# Mutations in a nanobody designed against ribosomal protein eL31

The target is the archaeal large ribosomal subunit protein eL31.

Target sequence: MERVYTVPLGRAWNAQGYRRSEKAMTLLKEFTKRHMKPTEIVIDTAVNEAIWARGIYKPPRKIRVKMTRDGEGVVTVTMAEGEG

Starting nanobody (VHH), numbered sequentially along the chain: QVQLVESGGGLVQAGGSLRLSCAASGFTVSTSFMGWYRQAPGKQRELVAAILSSGRIFYGDSVKGRFTISRGNAKNTVYLQMNSLSVEDTAVYYCARLKYRFGPDDGPEGDYYWGQGTQVTVSS

Co-folded model of the target and the binder:
Amino acid sequence: MERVYTVPLGRAWNAQGYRRSEKAMTLLKEFTKRHMKPTEIVIDTAVNEAIWARGIYKPPRKIRVKMTRDGEGVVTVTMAEGEG
Amino acid sequence: QVQLVESGGGLVQAGGSLRLSCAASGFTVSTSFMGWYRQAPGKQRELVAAILSSGRIFYGDSVKGRFTISRGNAKNTVYLQMNSLSVEDTAVYYCARLKYRFGPDDGPEGDYYWGQGTQVTVSS
Repeated sequence: MERVYTVPLGRAWNAQGYRRSEKAMTLLKEFTKRHMKPTEIVIDTAVNEAIWARGIYKPPRKIRVKMTRDGEGVVTVTMAEGEG
Repeated sequence: QVQLVESGGGLVQAGGSLRLSCAASGFTVSTSFMGWYRQAPGKQRELVAAILSSGRIFYGDSVKGRFTISRGNAKNTVYLQMNSLSVEDTAVYYCARLKYRFGPDDGPEGDYYWGQGTQVTVSS
């Protein structure tokens, strides 16, 4: 099963500055848990690179990702193709 | 098995330098998100320096210009060169590797593989 989401990460900016990119990763995982009900989450390297692209303090306010759930319930999060 | 072993900590006078090493096994450092964190007494663990899979490097504001993260691909090791040390740099320093696979109940500390830590103490 595949779904594309624009995941809001703006609440990460409410965290202390040195924690913002880490908080963005947490928000992405929480969103994935709510919408895909995974047994396990695998975050692709490209997604990690996109969140940290401007360093520790400046995560994106949203990220467009594809979530693919397999038969075991493992959800893989990858960058969405196209105009995302 | 993923392992991270830090070394190079110790006691140093203010203004001095130390070089920390993190020997890694079970994965390739040169293609991984690697970081140095530190935890001072009574404070939360904070990210000091990171090197991304792409090789891009970031520092926390309090260490920028004084600390340098690097990796030695032949030795599968990450380094932290710490110059111009002050008493505020006193902490346990941890090497970390970001996980890319997470269980549903993992908290933020479960996001990384951690080394055992190495104590850095800066005296005035």

Everything said here about binding comes from computed structures and computed outcomes, not from measurements.

The first candidate, p.Phe33Met, seems to hurt predicted binding. In the starting design, Phe33 in the binder's CDR1 rests against Trp52 on a target helix. With methionine there, the binder cannot be placed reliably on the target, so there are no new contacts to compare. Methionine is hydrophobic but flexible, and it may be a poor substitute for a rigid aromatic ring beside tryptophan. The starting design remains the parent, the best design so far and the one on which the next mutation is made.

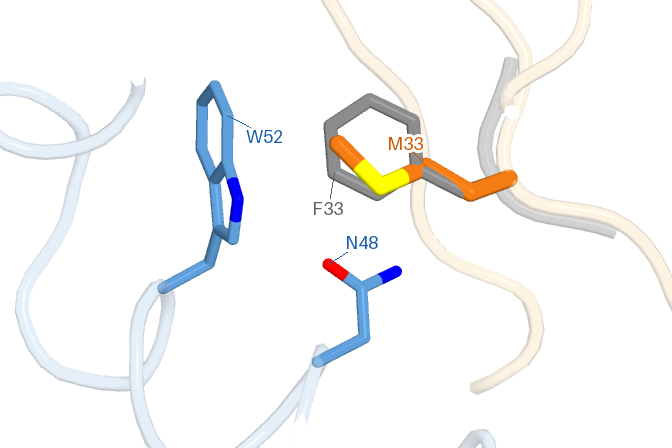
Close-up of p.Phe33Met, with the old side chain in gray, the new one in orange and target residues Asn48 and Trp52 in blue. In every panel, a dashed line is a polar contact in that particular model; a bond that most other predictions lack is treated as absent in the text.

The short version for p.Pro108Thr: binding is predicted to be worse, and the mutation is dropped. Binder Pro108 lies in CDR3 and has no consistent contact with the target, yet the threonine variant yields no trustworthy model of the complex. Contacts do not explain this result. Proline restricts the backbone, so one possibility is that it helps hold the loop in a shape that fits the target.

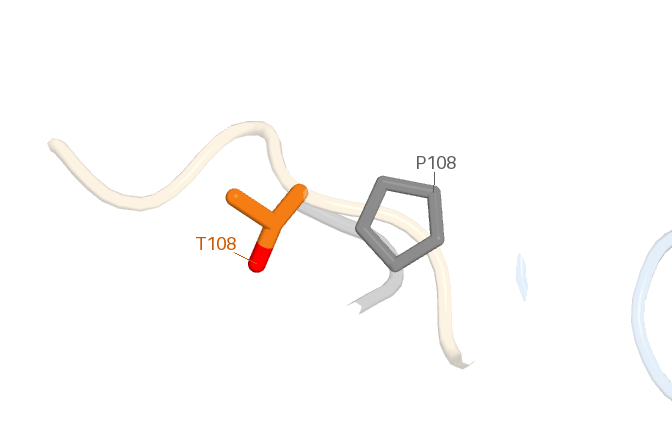
Close-up of p.Pro108Thr, with no target residue near enough to be drawn.

When p.Ser53Asn is introduced, the modelled complex is about as tight as before. The backbone of this CDR2 residue hydrogen-bonds to target Glu49 just as it does in the parent. Asparagine also reaches target Thr45, while binder Tyr100 loses its contact with target Asn48. The gain and the loss may offset each other, and the parent keeps serine.

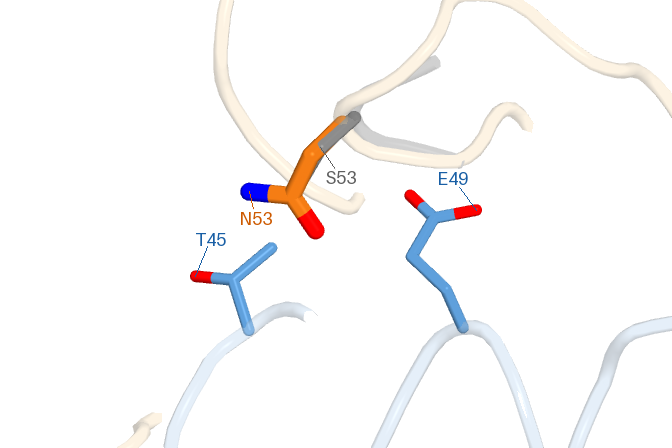
Close-up of p.Ser53Asn with target Thr45 and Glu49.

The p.Phe102Asn variant shows poorer predicted binding and is set aside. Phe102, in CDR3, lies against target Lys29, Ile41 and Ile43, and its backbone pairs with that of Ile41 on a target strand. The asparagine variant has no dependable placement on the target. The isoleucines and the carbon chain of the lysine offer a greasy surface, which a small polar amide probably covers badly.

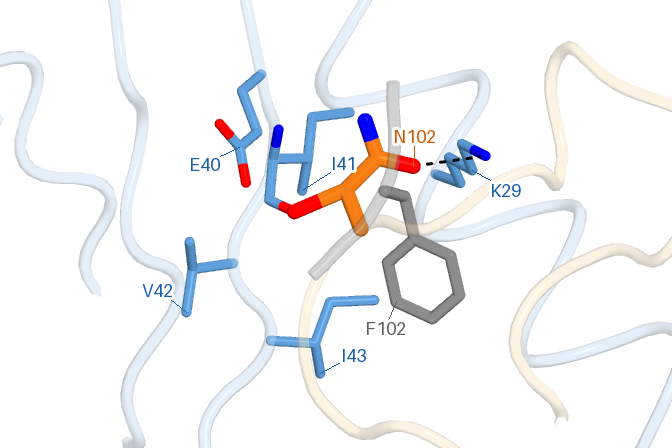
Close-up of p.Phe102Asn with target Lys29 and Glu40 through Ile43.

Once p.Phe58Leu is introduced, the predicted interaction strengthens. Phe58 in CDR2 touches target Ala53, Gly55 and Ile56, where a helix runs into a loop. Leucine keeps the Gly55 and Ile56 contacts and trades Ala53 for Trp52. The smaller, branched side chain may settle into this corner more easily than a flat ring. This candidate becomes the parent.

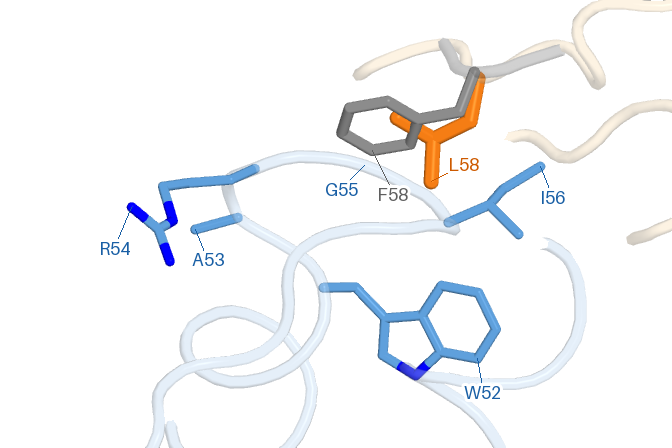
Close-up of p.Phe58Leu with target Trp52 through Ile56.

Grafting p.Leu98Tyr onto the parent greatly improves its predicted grip on the target. Leu98 in CDR3 only grazes target Asn48, whereas tyrosine sits against target Met25. Elsewhere, binder Ser53 gains a side-chain hydrogen bond to target Glu49, and binder Asp111 gains one to target Thr26. Hydrogen bonds from binder Tyr37 to target Glu22 and from the binder's Pro104 backbone to target Lys33 disappear. Aromatic rings pair well with methionine, and the longer side chain plausibly fills space that leucine leaves open. The mutation is carried forward.

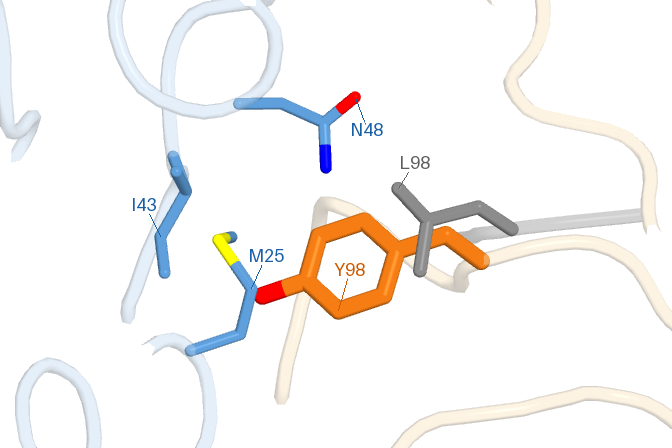
Close-up of p.Leu98Tyr with target Met25, Ile43 and Asn48.

The mutation p.Ser54Met seems to hurt predicted binding severely and is not kept. Ser54 in CDR2 hydrogen-bonds to target Glu49 through both its backbone and its hydroxyl. Methionine retains the backbone bond, but its side chain can only lean on the glutamate. The bonds from binder Ser53 and Asp111 to target Glu49 and Thr26 that arrived with Tyr98 are also lost. The likely cost is leaving a charged carboxylate with a nonpolar neighbour in place of hydroxyl partners.

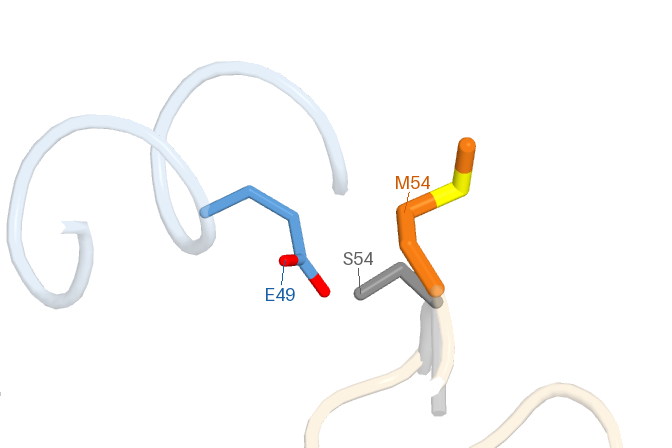
Close-up of p.Ser54Met with target Glu49.

In short, p.Tyr98Val is expected to bind far worse, so Tyr98 stays. Valine gives up target Met25 and merely brushes Asn48, much as leucine did. Binder Tyr37 and Tyr112 gain hydrogen bonds to target Glu22, while the side chains of binder Ser53 and Asp111 lose theirs to target Glu49 and Thr26. Taken together, the residues tried here suggest that this position needs enough reach to meet Met25.

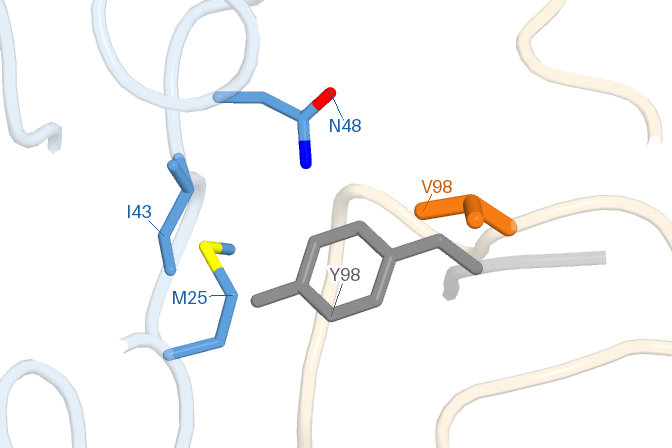
Close-up of p.Tyr98Val with target Met25, Ile43 and Asn48.

When p.Tyr112Ile is introduced, the modelled complex is much weaker, and the parent is retained. Tyr112 in CDR3 lies against target Glu22, which isoleucine hardly reaches. Binder Tyr98 leaves target Met25 for Trp52 and hydrogen-bonds to Glu22, as does binder Tyr37. Binder Gln44 and Ser53 lose side-chain hydrogen bonds to target Arg19 and Glu49, respectively. The ring at 112 may therefore both cover the target helix and help position nearby binder side chains.

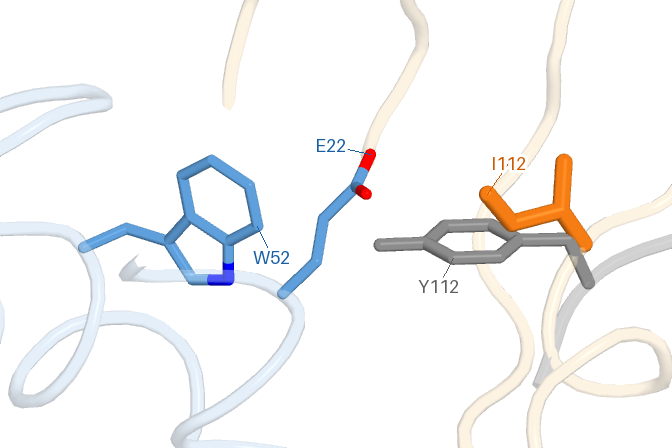
Close-up of p.Tyr112Ile with target Glu22 and Trp52.

The p.Tyr112Asn variant shows much poorer computed binding and is discarded. Asparagine makes no lasting contact with target Glu22 or any other target residue, and the binder's Ser53 hydroxyl again lets go of target Glu49. This time binder Tyr98 stays on target Met25, so its displacement cannot explain both results. Since a hydrophobic and a polar replacement each fare badly, the size and flat shape of tyrosine appear to be what matters.

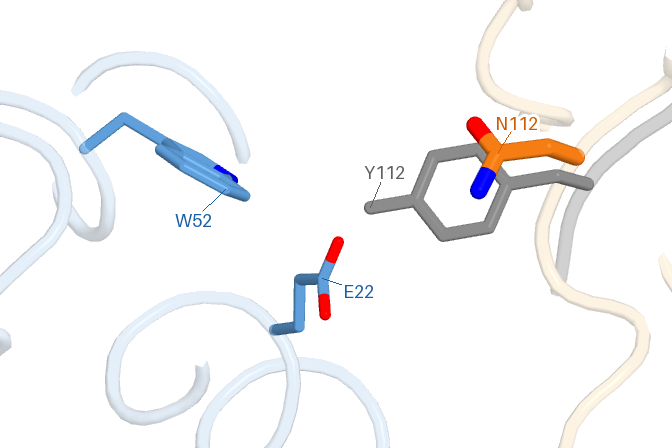
Close-up of p.Tyr112Asn with target Glu22 and Trp52.

Once p.Tyr100Arg is introduced, the predicted interaction weakens sharply. Tyr100 in CDR3 pairs its backbone with that of target Ile43 and lays its ring against target Thr45 and Asn48. Arginine preserves only the backbone bond. Binder Tyr112 gains a hydrogen bond to target Glu22, but binder Ser53 and Asp111 lose their side-chain bonds to target Glu49 and Thr26. A flexible, charged chain seems unable to replace the ring's packing, and the parent is unchanged.

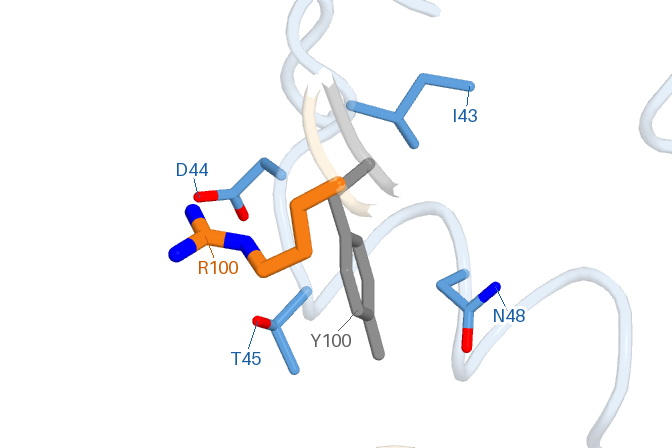
Close-up of p.Tyr100Arg with target Ile43, Asp44, Thr45 and Asn48.

Grafting p.Phe102Leu onto the parent improves its modelled hold on the target. Leucine keeps the contacts with target Lys29 and Ile43 and the backbone bond to Ile41, although its side chain no longer touches Ile41. Binder Tyr98 now reaches target Ile43, and binder Pro104 settles against target Lys33 and Pro38. The bond from binder Asp111 to target Thr26 is lost, so it appears dispensable. Unlike asparagine, leucine keeps this position hydrophobic, and being smaller than phenylalanine it may let the surrounding loop sit closer. This candidate is the new parent.

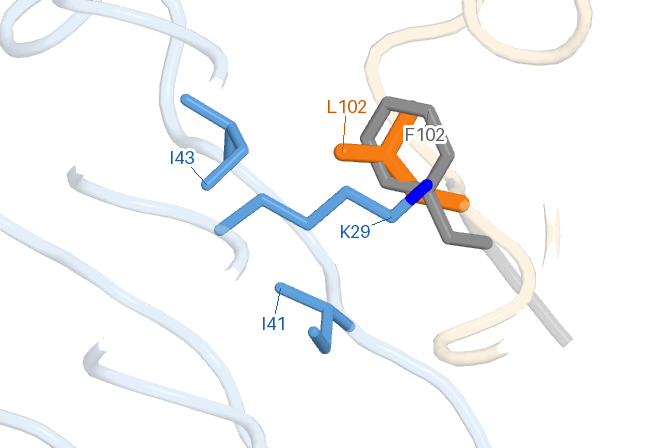
Close-up of p.Phe102Leu with target Lys29, Ile41 and Ile43.

The mutation p.Tyr100Ile seems to reduce predicted binding and is left out. Isoleucine loses the contacts with target Thr45 and Asn48 as well as the backbone bond to Ile43, and only skims the strand from Ile41 to Ile43. Binder Phe33 and Leu102 pick up contacts with target Asn48 and Ile41, but binder Tyr98 parts from target Ile43 and the binder's Ser53 hydroxyl from target Glu49. Hydrophobic character alone is apparently not enough at position 100.

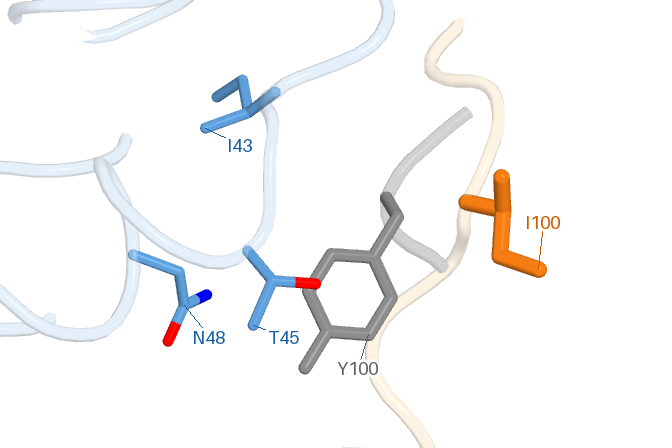
Close-up of p.Tyr100Ile with target Ile43, Thr45 and Asn48.

The short version for p.Leu58Thr: likely no change in predicted binding. Threonine stays against target Gly55 and Ile56, loses Trp52 and adds a hydrogen bond to the Ile56 backbone. The polar bond may make up for the lost packing, which would give this corner more than one workable partner. With no clear gain, the parent keeps leucine.

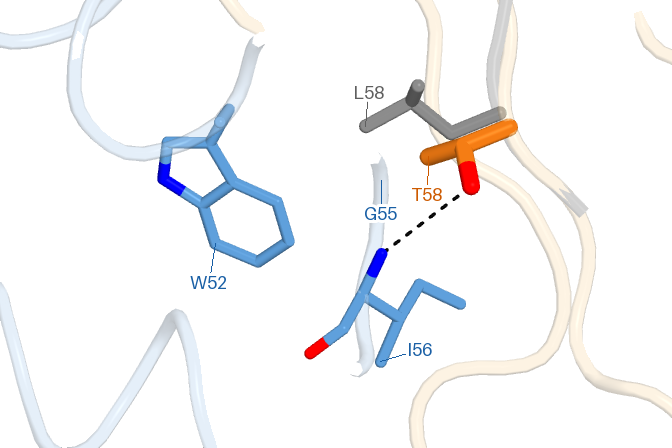
Close-up of p.Leu58Thr with target Trp52, Gly55 and Ile56.

When p.Pro104Trp is introduced, the computed complex is weaker, so proline stays. Pro104 in CDR3 nestles against target Lys33, Pro38 and Thr39, and tryptophan keeps Lys33 and Pro38 but not Thr39. Binder Asp105 loses its salt bridge with target Lys33, and binder Asp111 no longer packs against target Lys29, although binder Tyr37 regains its bond to target Glu22. The bulky ring, or the loss of proline's stiffness, may disturb how the loop presents its acidic residues to the lysines.

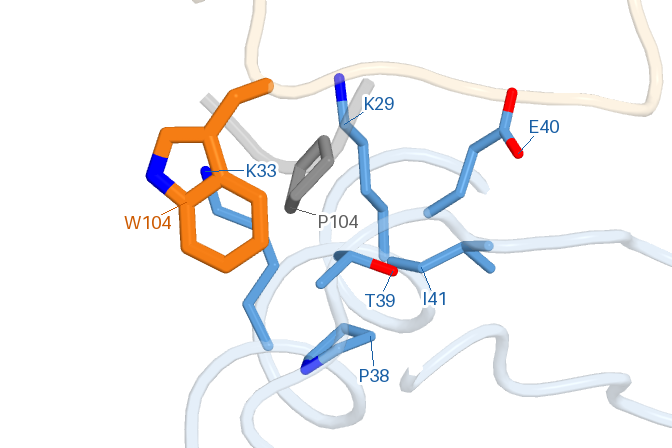
Close-up of p.Pro104Trp with target Lys29, Lys33 and Pro38 through Ile41.

The p.Tyr100Gln variant shows poorer predicted binding and is not adopted. Like isoleucine, glutamine makes only glancing contact with target Ile41, Val42 and Ile43, and loses both the backbone pairing and the packing against Thr45 and Asn48. The same shifts follow elsewhere, including the loss of binder Tyr98's contact with target Ile43. Charged, aliphatic and polar replacements all fall short, which points to the aromatic ring as the useful feature.

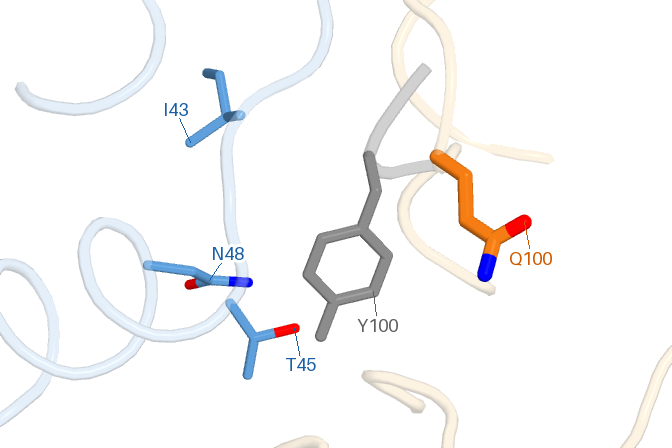
Close-up of p.Tyr100Gln with target Ile43, Thr45 and Asn48.

The best design overall is p.Phe58Leu/p.Leu98Tyr/p.Phe102Leu. It is predicted to bind far better than the starting nanobody, and its interface is modelled with confidence.

Final sequence: QVQLVESGGGLVQAGGSLRLSCAASGFTVSTSFMGWYRQAPGKQRELVAAILSSGRILYGDSVKGRFTISRGNAKNTVYLQMNSLSVEDTAVYYCARYKYRLGPDDGPEGDYYWGQGTQVTVSS

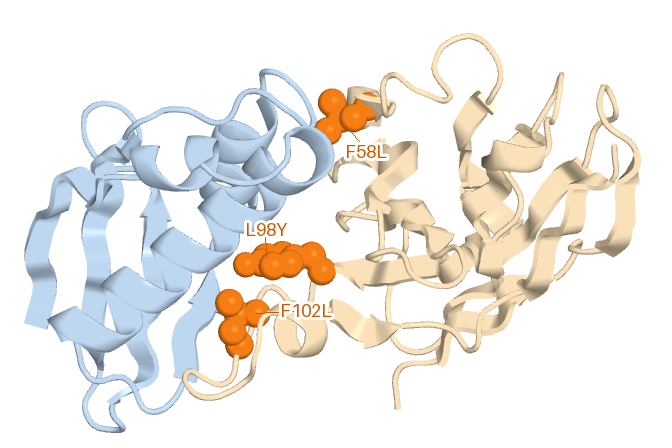
The whole final complex, with the target in pale blue, the binder in pale orange and the side chains that differ from the start as orange spheres.

The predictions favor a binder whose CDR3 pairs backbone to backbone with target Ile41 and Ile43 and covers the neighbouring helices with aromatic rings. Binder Tyr98 serves target Met25 and Ile43, binder Tyr100 serves target Thr45 and Asn48, and binder Tyr112 is worth keeping near target Glu22. Position 102 does best with a medium-sized hydrophobic side chain. Further along the loop, the models prefer proline at 104 and 108, and they pair binder Arg101, Asp105 and Asp111 with the opposite charges of target Glu40, Lys33 and Lys29.

Outside CDR3, the predictions favor binder Phe33 against target Trp52, a small hydroxyl at 54 for target Glu49, and a compact residue such as leucine or threonine at 58, while position 53 accepts serine or asparagine. They argue against replacing the tyrosines at 98, 100 and 112 with non-aromatic residues, putting a polar side chain at 102 or a bulky one at 104, and offering target Glu49 a nonpolar partner at 54.